Student: The target is a DUF4325 domain-containing protein.

Its sequence is: MSQTVIDFGKLEGPVFTGRPRGEQLRTKLGVDALDESDQVVEVKIPDTTYSVSSSFVLGLFGKSVVHAGSKQAFYEKFHFQTSQLFRDVVDTCVTRALQNKTLFDH

The starting minibinder is: SQKETAKEIYEEVLKSESEKELQEKMYKKYGYDPKDGDIPNQVLYYLLLMGKITKKEFKKLAKFYRKNPEKKILKSLKKLIKKYQ

Modelled complex:
Amino acid sequence: MSQTVIDFGKLEGPVFTGRPRGEQLRTKLGVDALDESDQVVEVKIPDTTYSVSSSFVLGLFGKSVVHAGSKQAFYEKFHFQTSQLFRDVVDTCVTRALQNKTLFDH
Amino acid sequence: SQKETAKEIYEEVLKSESEKELQEKMYKKYGYDPKDGDIPNQVLYYLLLMGKITKKEFKKLAKFYRKNPEKKILKSLKKLIKKYQ
Repeated sequence: MSQTVIDFGKLEGPVFTGRPRGEQLRTKLGVDALDESDQVVEVKIPDTTYSVSSSFVLGLFGKSVVHAGSKQAFYEKFHFQTSQLFRDVVDTCVTRALQNKTLFDH
Repeated sequence: SQKETAKEIYEEVLKSESEKELQEKMYKKYGYDPKDGDIPNQVLYYLLLMGKITKKEFKKLAKFYRKNPEKKILKSLKKLIKKYQ
């Protein structure tokens, strides 16, 4: 099983804000294709990252959460290596995406 | 650039007199939802770039705004900016 790595330390940061920016990065990285694959995706948010907002995470991964259909399924596919601070941000995004799937209509 | 975006948002907060108008403008221009804390994050980033706060202070303040989304951030951010001027 091959593994794709999304490393925030190698992305244009150190502040990651805004849903449109998250969506732009999603397109650039081909995350739609990753969702459809059997690949496990490793997501690294290193300590060099100052801020990641839930709107950015929503743009980048919100559709992946909906695609997975549950919090458990999402995390089985996307393995986060991050501090508890940023894991809490991701958890908030996951909850929002599952509670309001209309955020991703069209 | 992220630096230019941070500066623009910082200046917009300083000149704004209406929470609603600020939020509408930022949503229109950047797609920011008030619940997401993007406006505070950008103001804090610009303060960090100017050397007005440390990385430690940035993280503490960002956590504060993340846990208290959308409530009267304009007044709070203006007070913060003036504190560090």

All structures and binding outcomes here are computed predictions, not laboratory measurements.

Does Y30H leave the binder binding the target better or worse than the starting design?

Tutor: Neither; predicted binding is about equal. Tyr30, in the binder's second helix, only grazes the target's Pro20, and histidine merely brushes Gly18 and Pro20. With so little contact, the choice of ring seems unimportant. The starting design remains the incumbent, our best so far.

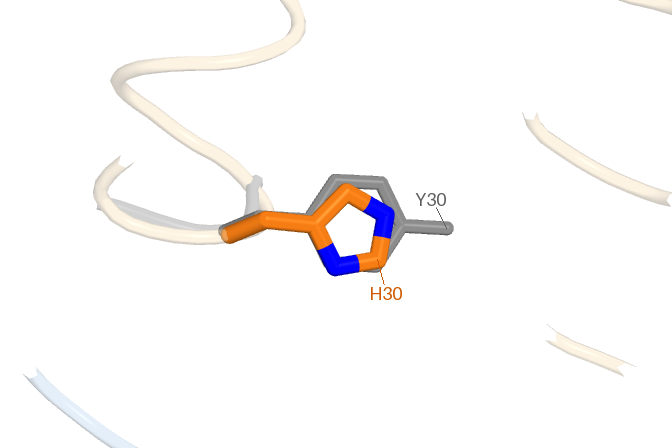
Y30H, with the old side chain gray and the new one orange; target residues, blue in these close-ups, are too distant to appear here. The close-ups each come from a single predicted structure, whose polar contacts are dashed; the text follows the consensus of the predictions, so the two can differ.

Student: How should D38G be ranked against the incumbent?

Tutor: Far below it, by prediction. Asp38, in the binder's third helix, rests against the target's Thr17 and hydrogen-bonds to Ser53, Ser55 and the backbone of Gly18. Glycine has no side chain to accept those bonds and may also loosen the helix. That is inference, since the variant cannot be placed reliably on the target.

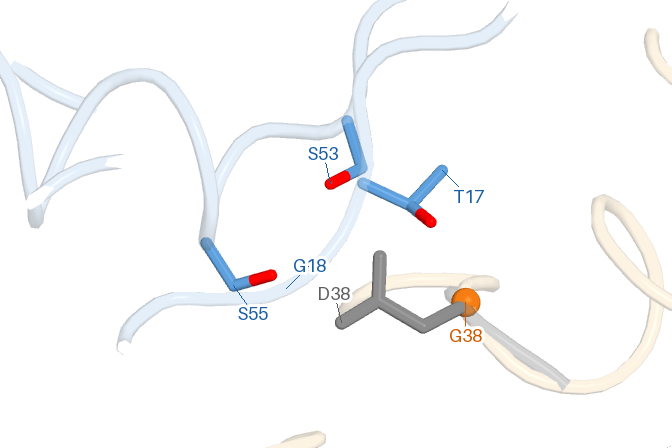
D38G beside the target's Thr17, Gly18, Ser53 and Ser55.

Student: Suppose D38N were introduced instead. What would happen to binding?

Tutor: It would probably weaken greatly, and again no trustworthy bound structure emerges. Asparagine is about the size of aspartate, but it is uncharged and exchanges an accepting oxygen for a donating amide nitrogen. The target's serine hydroxyls and backbone seem to need the carboxylate itself, so the binder keeps Asp38.

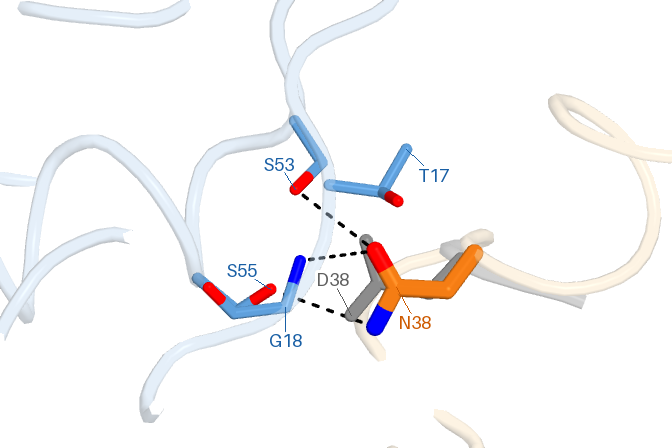
D38N with the target's Thr17, Gly18, Ser53 and Ser55.

Student: Tell me whether D36L binds better or worse than the incumbent.

Tutor: Neither; modelled binding looks about equal, so it is not kept. Asp36, in a binder loop, lies against the target's Ser55 and forms a salt bridge with Arg96. Leucine gives up the bridge but touches both Ser54 and Ser55, while the binder's Asn41 loses its hydrogen bond to the target's Ser51. The gains and losses may cancel.

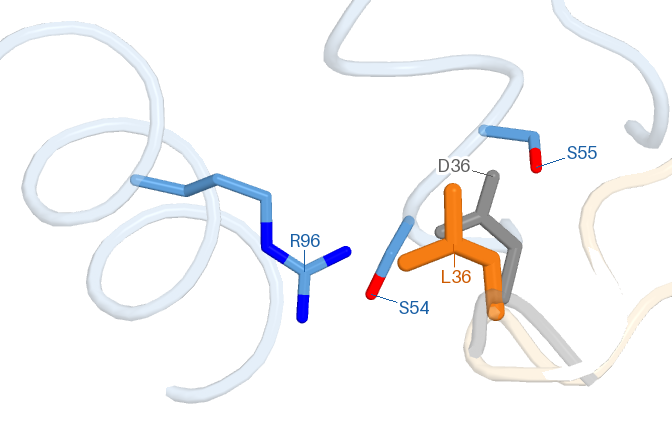
D36L near the target's Ser54, Ser55 and Arg96.

Student: Where does R66F rank?

Tutor: Above the incumbent in predicted binding. Arg66, in the binder's fourth helix, contacts the target's Val89, whereas phenylalanine spreads across Leu85, Asp88 and Val89. A ring plausibly covers this largely nonpolar helix face better than a flexible, charged chain. Among other shifts, the binder's Asp33 gains a salt bridge to the target's Arg96. R66F is carried forward.

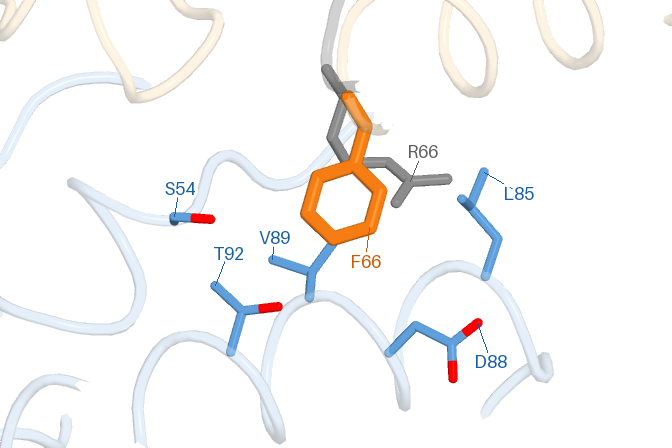
R66F among the target's Ser54, Leu85, Asp88, Val89 and Thr92.

Student: What would happen if the next step added K67Y?

Tutor: Predicted binding would likely improve. The binder's Lys67 hardly reaches the target's Asp88, but tyrosine lies against Leu85 and Asp88 and hydrogen-bonds to the latter. Its ring and hydroxyl seem suited to a spot where nonpolar surface meets an acid. The binder's Asp36 also gains a hydrogen bond to the target's Ser55. This becomes the incumbent.

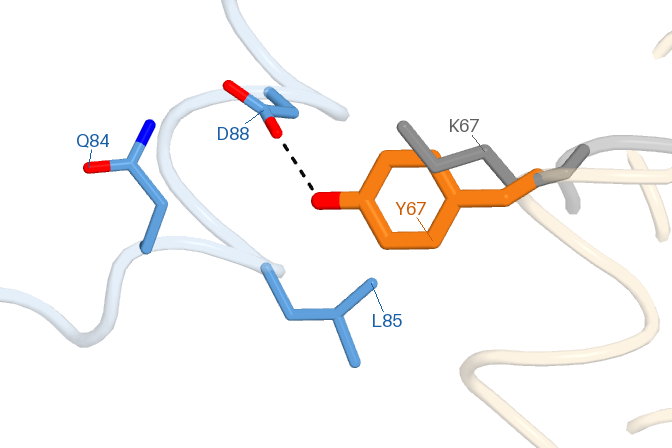
K67Y beside the target's Gln84, Leu85 and Asp88.

Student: Tell me whether Q2I leaves the binder binding the target better or worse than the incumbent.

Tutor: Neither, according to the prediction. Gln2, in the binder's first helix, hydrogen-bonds to the target's Arg21, while isoleucine only skims Gly13, Val15 and Arg21. That bond appears to be worth little, perhaps because water can replace it. The incumbent stands.

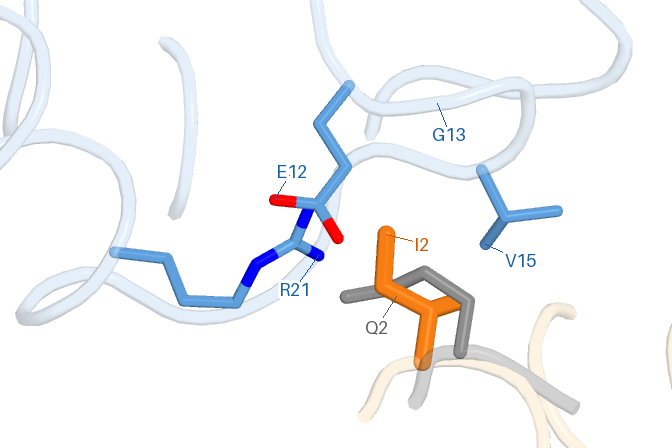
Q2I near the target's Glu12, Gly13, Val15 and Arg21.

Student: How should D38Y be ranked?

Tutor: Far below the incumbent in computed binding. Tyrosine still touches the target's Thr17, but the hydrogen bonds to Gly18, Ser53 and Ser55 vanish, and the binder's Tyr32, Gln42 and Tyr45 lose contacts too. Removing, neutralizing and enlarging this side chain all fare badly, which suggests that the site needs a compact carboxylate.

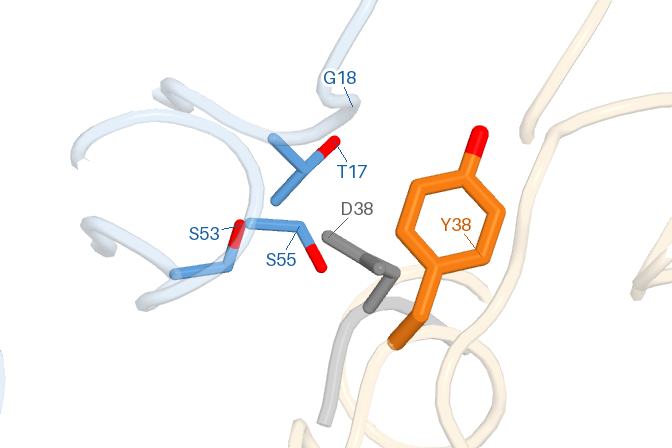
D38Y among the target's Thr17, Gly18, Ser53 and Ser55.

Student: Suppose D36A were introduced. How would binding respond?

Tutor: It is expected to improve, making this the incumbent. The binder's Asp36 has a salt bridge to the target's Arg96 and a hydrogen bond to Ser55. Alanine forgoes both, stays against Ser55, and forms a backbone-to-backbone hydrogen bond with Ser54. A small side chain may let the loop settle closer, which would fit the lack of gain from bulkier leucine in the earlier design.

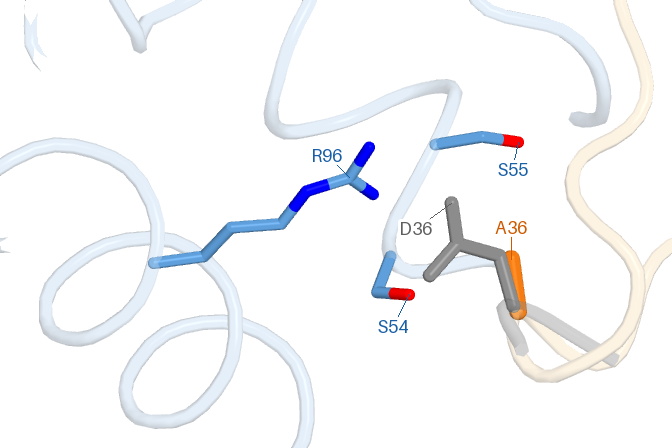
D36A with the target's Ser54, Ser55 and Arg96.

Student: Does the reversal F66R leave the binder holding the target better or worse than the incumbent?

Tutor: Far worse, in the prediction. Arginine retains contact with the target's Val89 but lets go of Leu85 and Asp88, and the backbone bond from the binder's Ala36 to the target's Ser54 disappears. This supports the idea that the ring helps seat the wider interface. The binder keeps Phe66.

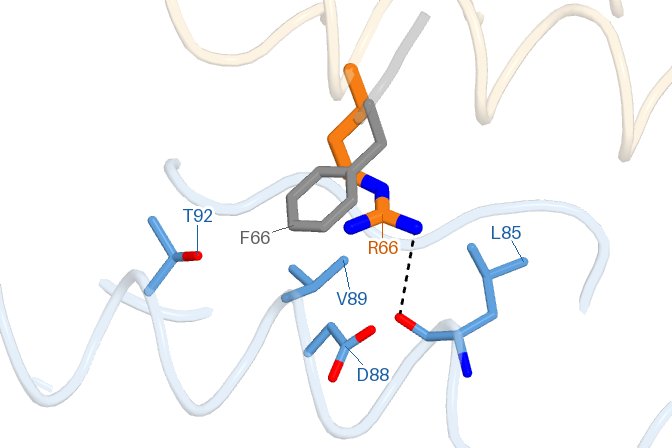
F66R beside the target's Leu85, Asp88, Val89 and Thr92.

Student: Where does N41S+A62F rank against the incumbent?

Tutor: Above it in modelled binding, and both replacements are carried forward. In the binder's third helix, Asn41 only leans on the target's Ser51, whereas serine hydrogen-bonds to it. In the fourth, Ala62 has no consistent contact, whereas phenylalanine reaches the target's Ser51, Leu85 and Phe86. The backbones of binder Gly31 and Asp33 also gain hydrogen bonds to the target. Either replacement could be responsible, as this step does not separate them.

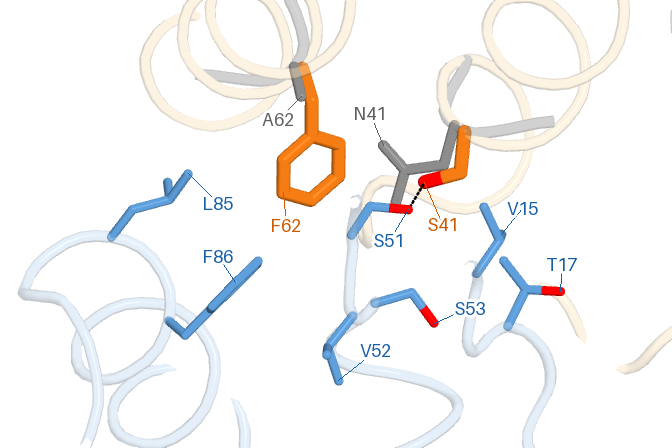
N41S+A62F with the target's Val15, Thr17, Ser51, Val52, Ser53, Leu85 and Phe86.

Student: What would Y32N do to binding?

Tutor: Binding is predicted to weaken severely. Tyr32, in the binder's loop, covers the target's Thr17 and Gly18 and hydrogen-bonds to Thr17, while asparagine scarcely reaches either. The binder's Gly31, Asp33 and Ala36 also lose backbone hydrogen bonds to the target, so the tyrosine may brace the entire loop.

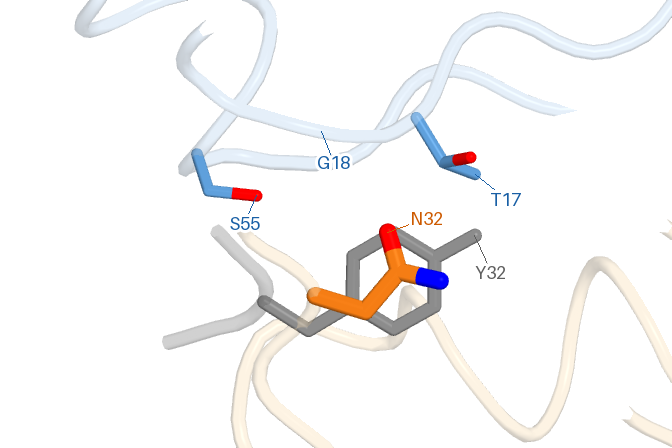
Y32N near the target's Thr17, Gly18 and Ser55.

Student: Tell me whether the D33I variant binds better or worse than the incumbent.

Tutor: Worse, by prediction. The binder's Asp33 forms a salt bridge with the target's Arg96, and its backbone hydrogen-bonds to Ser55. Isoleucine finds no lasting partner, and its binder neighbours Gly31 and Tyr32 lose contacts. The charge pair probably helps tether the loop, and the aspartate stays.

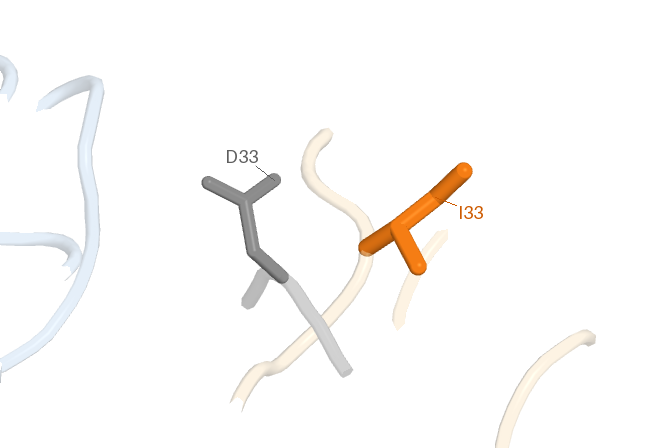
D33I, with the old binder laid onto the new pose and no target residue near enough to draw.

Student: How does Q2I rank on the present incumbent?

Tutor: Level with it in the prediction. Here the binder's Gln2 hydrogen-bonds to the backbone of the target's Gly13, and isoleucine instead rests against Glu12, Gly13 and Arg21. With little effect in either design, this position seems peripheral, so glutamine remains.

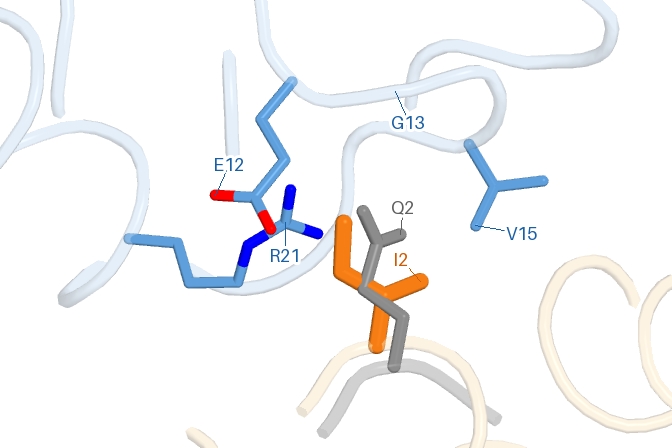
Q2I with the target's Glu12, Gly13, Val15 and Arg21.

Student: Suppose F66W+Y67M were introduced. What then?

Tutor: Little change in binding is expected. Tryptophan keeps the phenylalanine's contacts with the target's Leu85 and Val89, and exchanges Asp88 for Ser54 and Thr92. Methionine loses the tyrosine's hold on the target's Leu85 and Asp88. The larger ring might offset that loss, but neither replacement is tried alone. The incumbent stands.

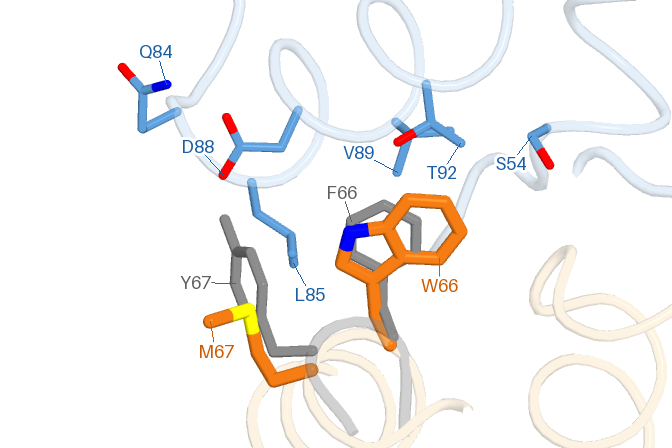
F66W+Y67M among the target's Ser54, Gln84, Leu85, Asp88, Val89 and Thr92.

Student: Does Y30N+Y32E bind better or worse?

Tutor: Much worse, as modelled. Binder position 30 remains marginal, just brushing the target's Pro20. Glutamate at 32 loses the tyrosine's contacts with the target's Thr17 and Gly18, and the loop's backbone bonds break again. The resemblance to Y32N points toward position 32, though Y30N could contribute.

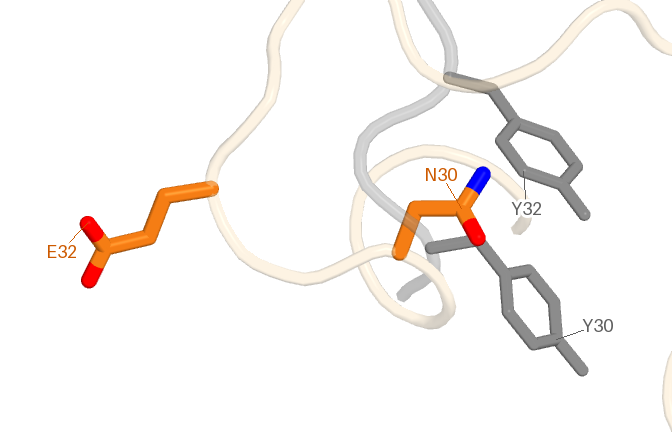
Y30N+Y32E, with the old binder laid onto the new pose and no target residue near enough to draw.

Student: How should Y32S be ranked?

Tutor: Far below the incumbent in predicted binding. Serine keeps a hydroxyl but has no stable contact with the target's Thr17 or Gly18, and the binder's Gly31 and Asp33 lose their backbone bonds to the target. A hydroxyl apparently does little here without the reach and surface of the ring.

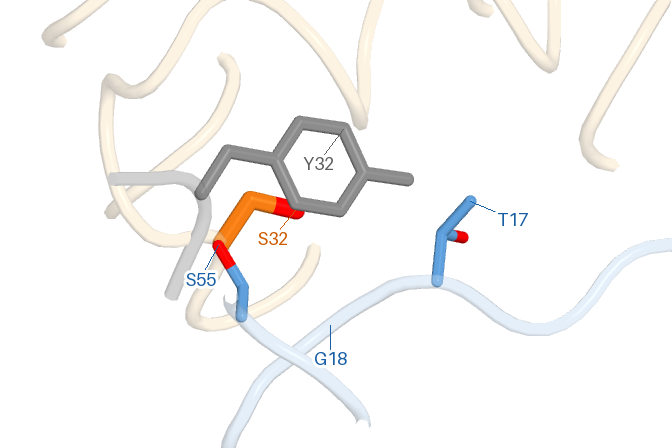
Y32S beside the target's Thr17, Gly18 and Ser55.

Student: What would happen with Q42M?

Tutor: Probably little change in computed binding. Gln42, in the binder's third helix, hydrogen-bonds to the target's Thr17, and methionine nestles against it instead. Threonine offers both a hydroxyl and a methyl group, which may be why either partner serves. The replacement is not kept.

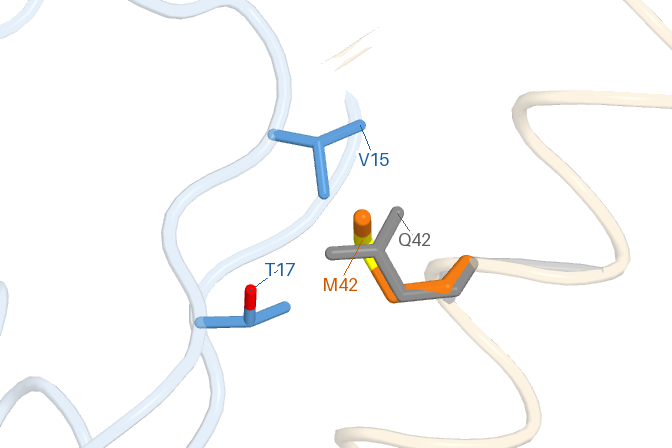
Q42M near the target's Val15 and Thr17.

Student: Is K55T better or worse than the incumbent?

Tutor: Neither; predicted binding is about equal. Lys55, in the binder's fourth helix, lies against the target's Tyr50, and so does threonine. The contact seems to need neither length nor charge, and the incumbent is unchanged.

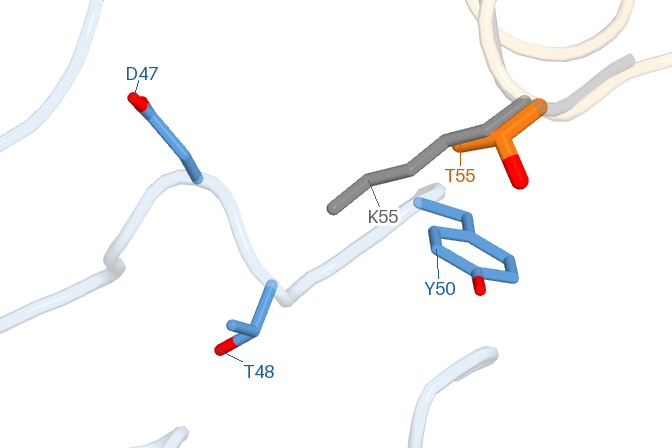
K55T beside the target's Asp47, Thr48 and Tyr50.

Student: Which design is best overall?

Tutor: The one carrying D36A+N41S+A62F+R66F+K67Y, which is predicted to bind far better than the start, with a confidently modelled interface.

Its sequence is: SQKETAKEIYEEVLKSESEKELQEKMYKKYGYDPKAGDIPSQVLYYLLLMGKITKKEFKKLFKFYFYNPEKKILKSLKKLIKKYQ

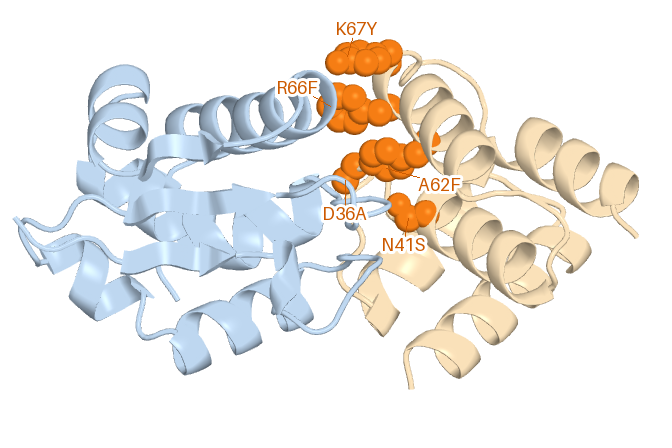
The final complex, with the target pale blue, the binder pale orange and the side chains that differ from the start as orange spheres.

Student: So what does this target want from a binder?

Tutor: The predictions favor a precise polar anchor alongside an aromatic patch. The anchor is the binder's Asp38, a compact carboxylate bonded to the target's Gly18, Ser53 and Ser55. The nearby binder loop does best with Tyr32 over the target's Thr17 and Gly18, an aspartate at 33 facing the target's Arg96, and a small alanine at 36.

The patch covers the target helix around Leu85, Asp88 and Val89. The binder's Phe66 and Tyr67 each improve predicted binding, while Phe62 is supported only together with Ser41. Binder positions 2, 30, 42 and 55 tolerate the single replacements tried, without gain. The predictions argue against removing the charge at 38, replacing the ring at 32 with a smaller polar side chain, putting isoleucine at 33, or returning arginine to 66.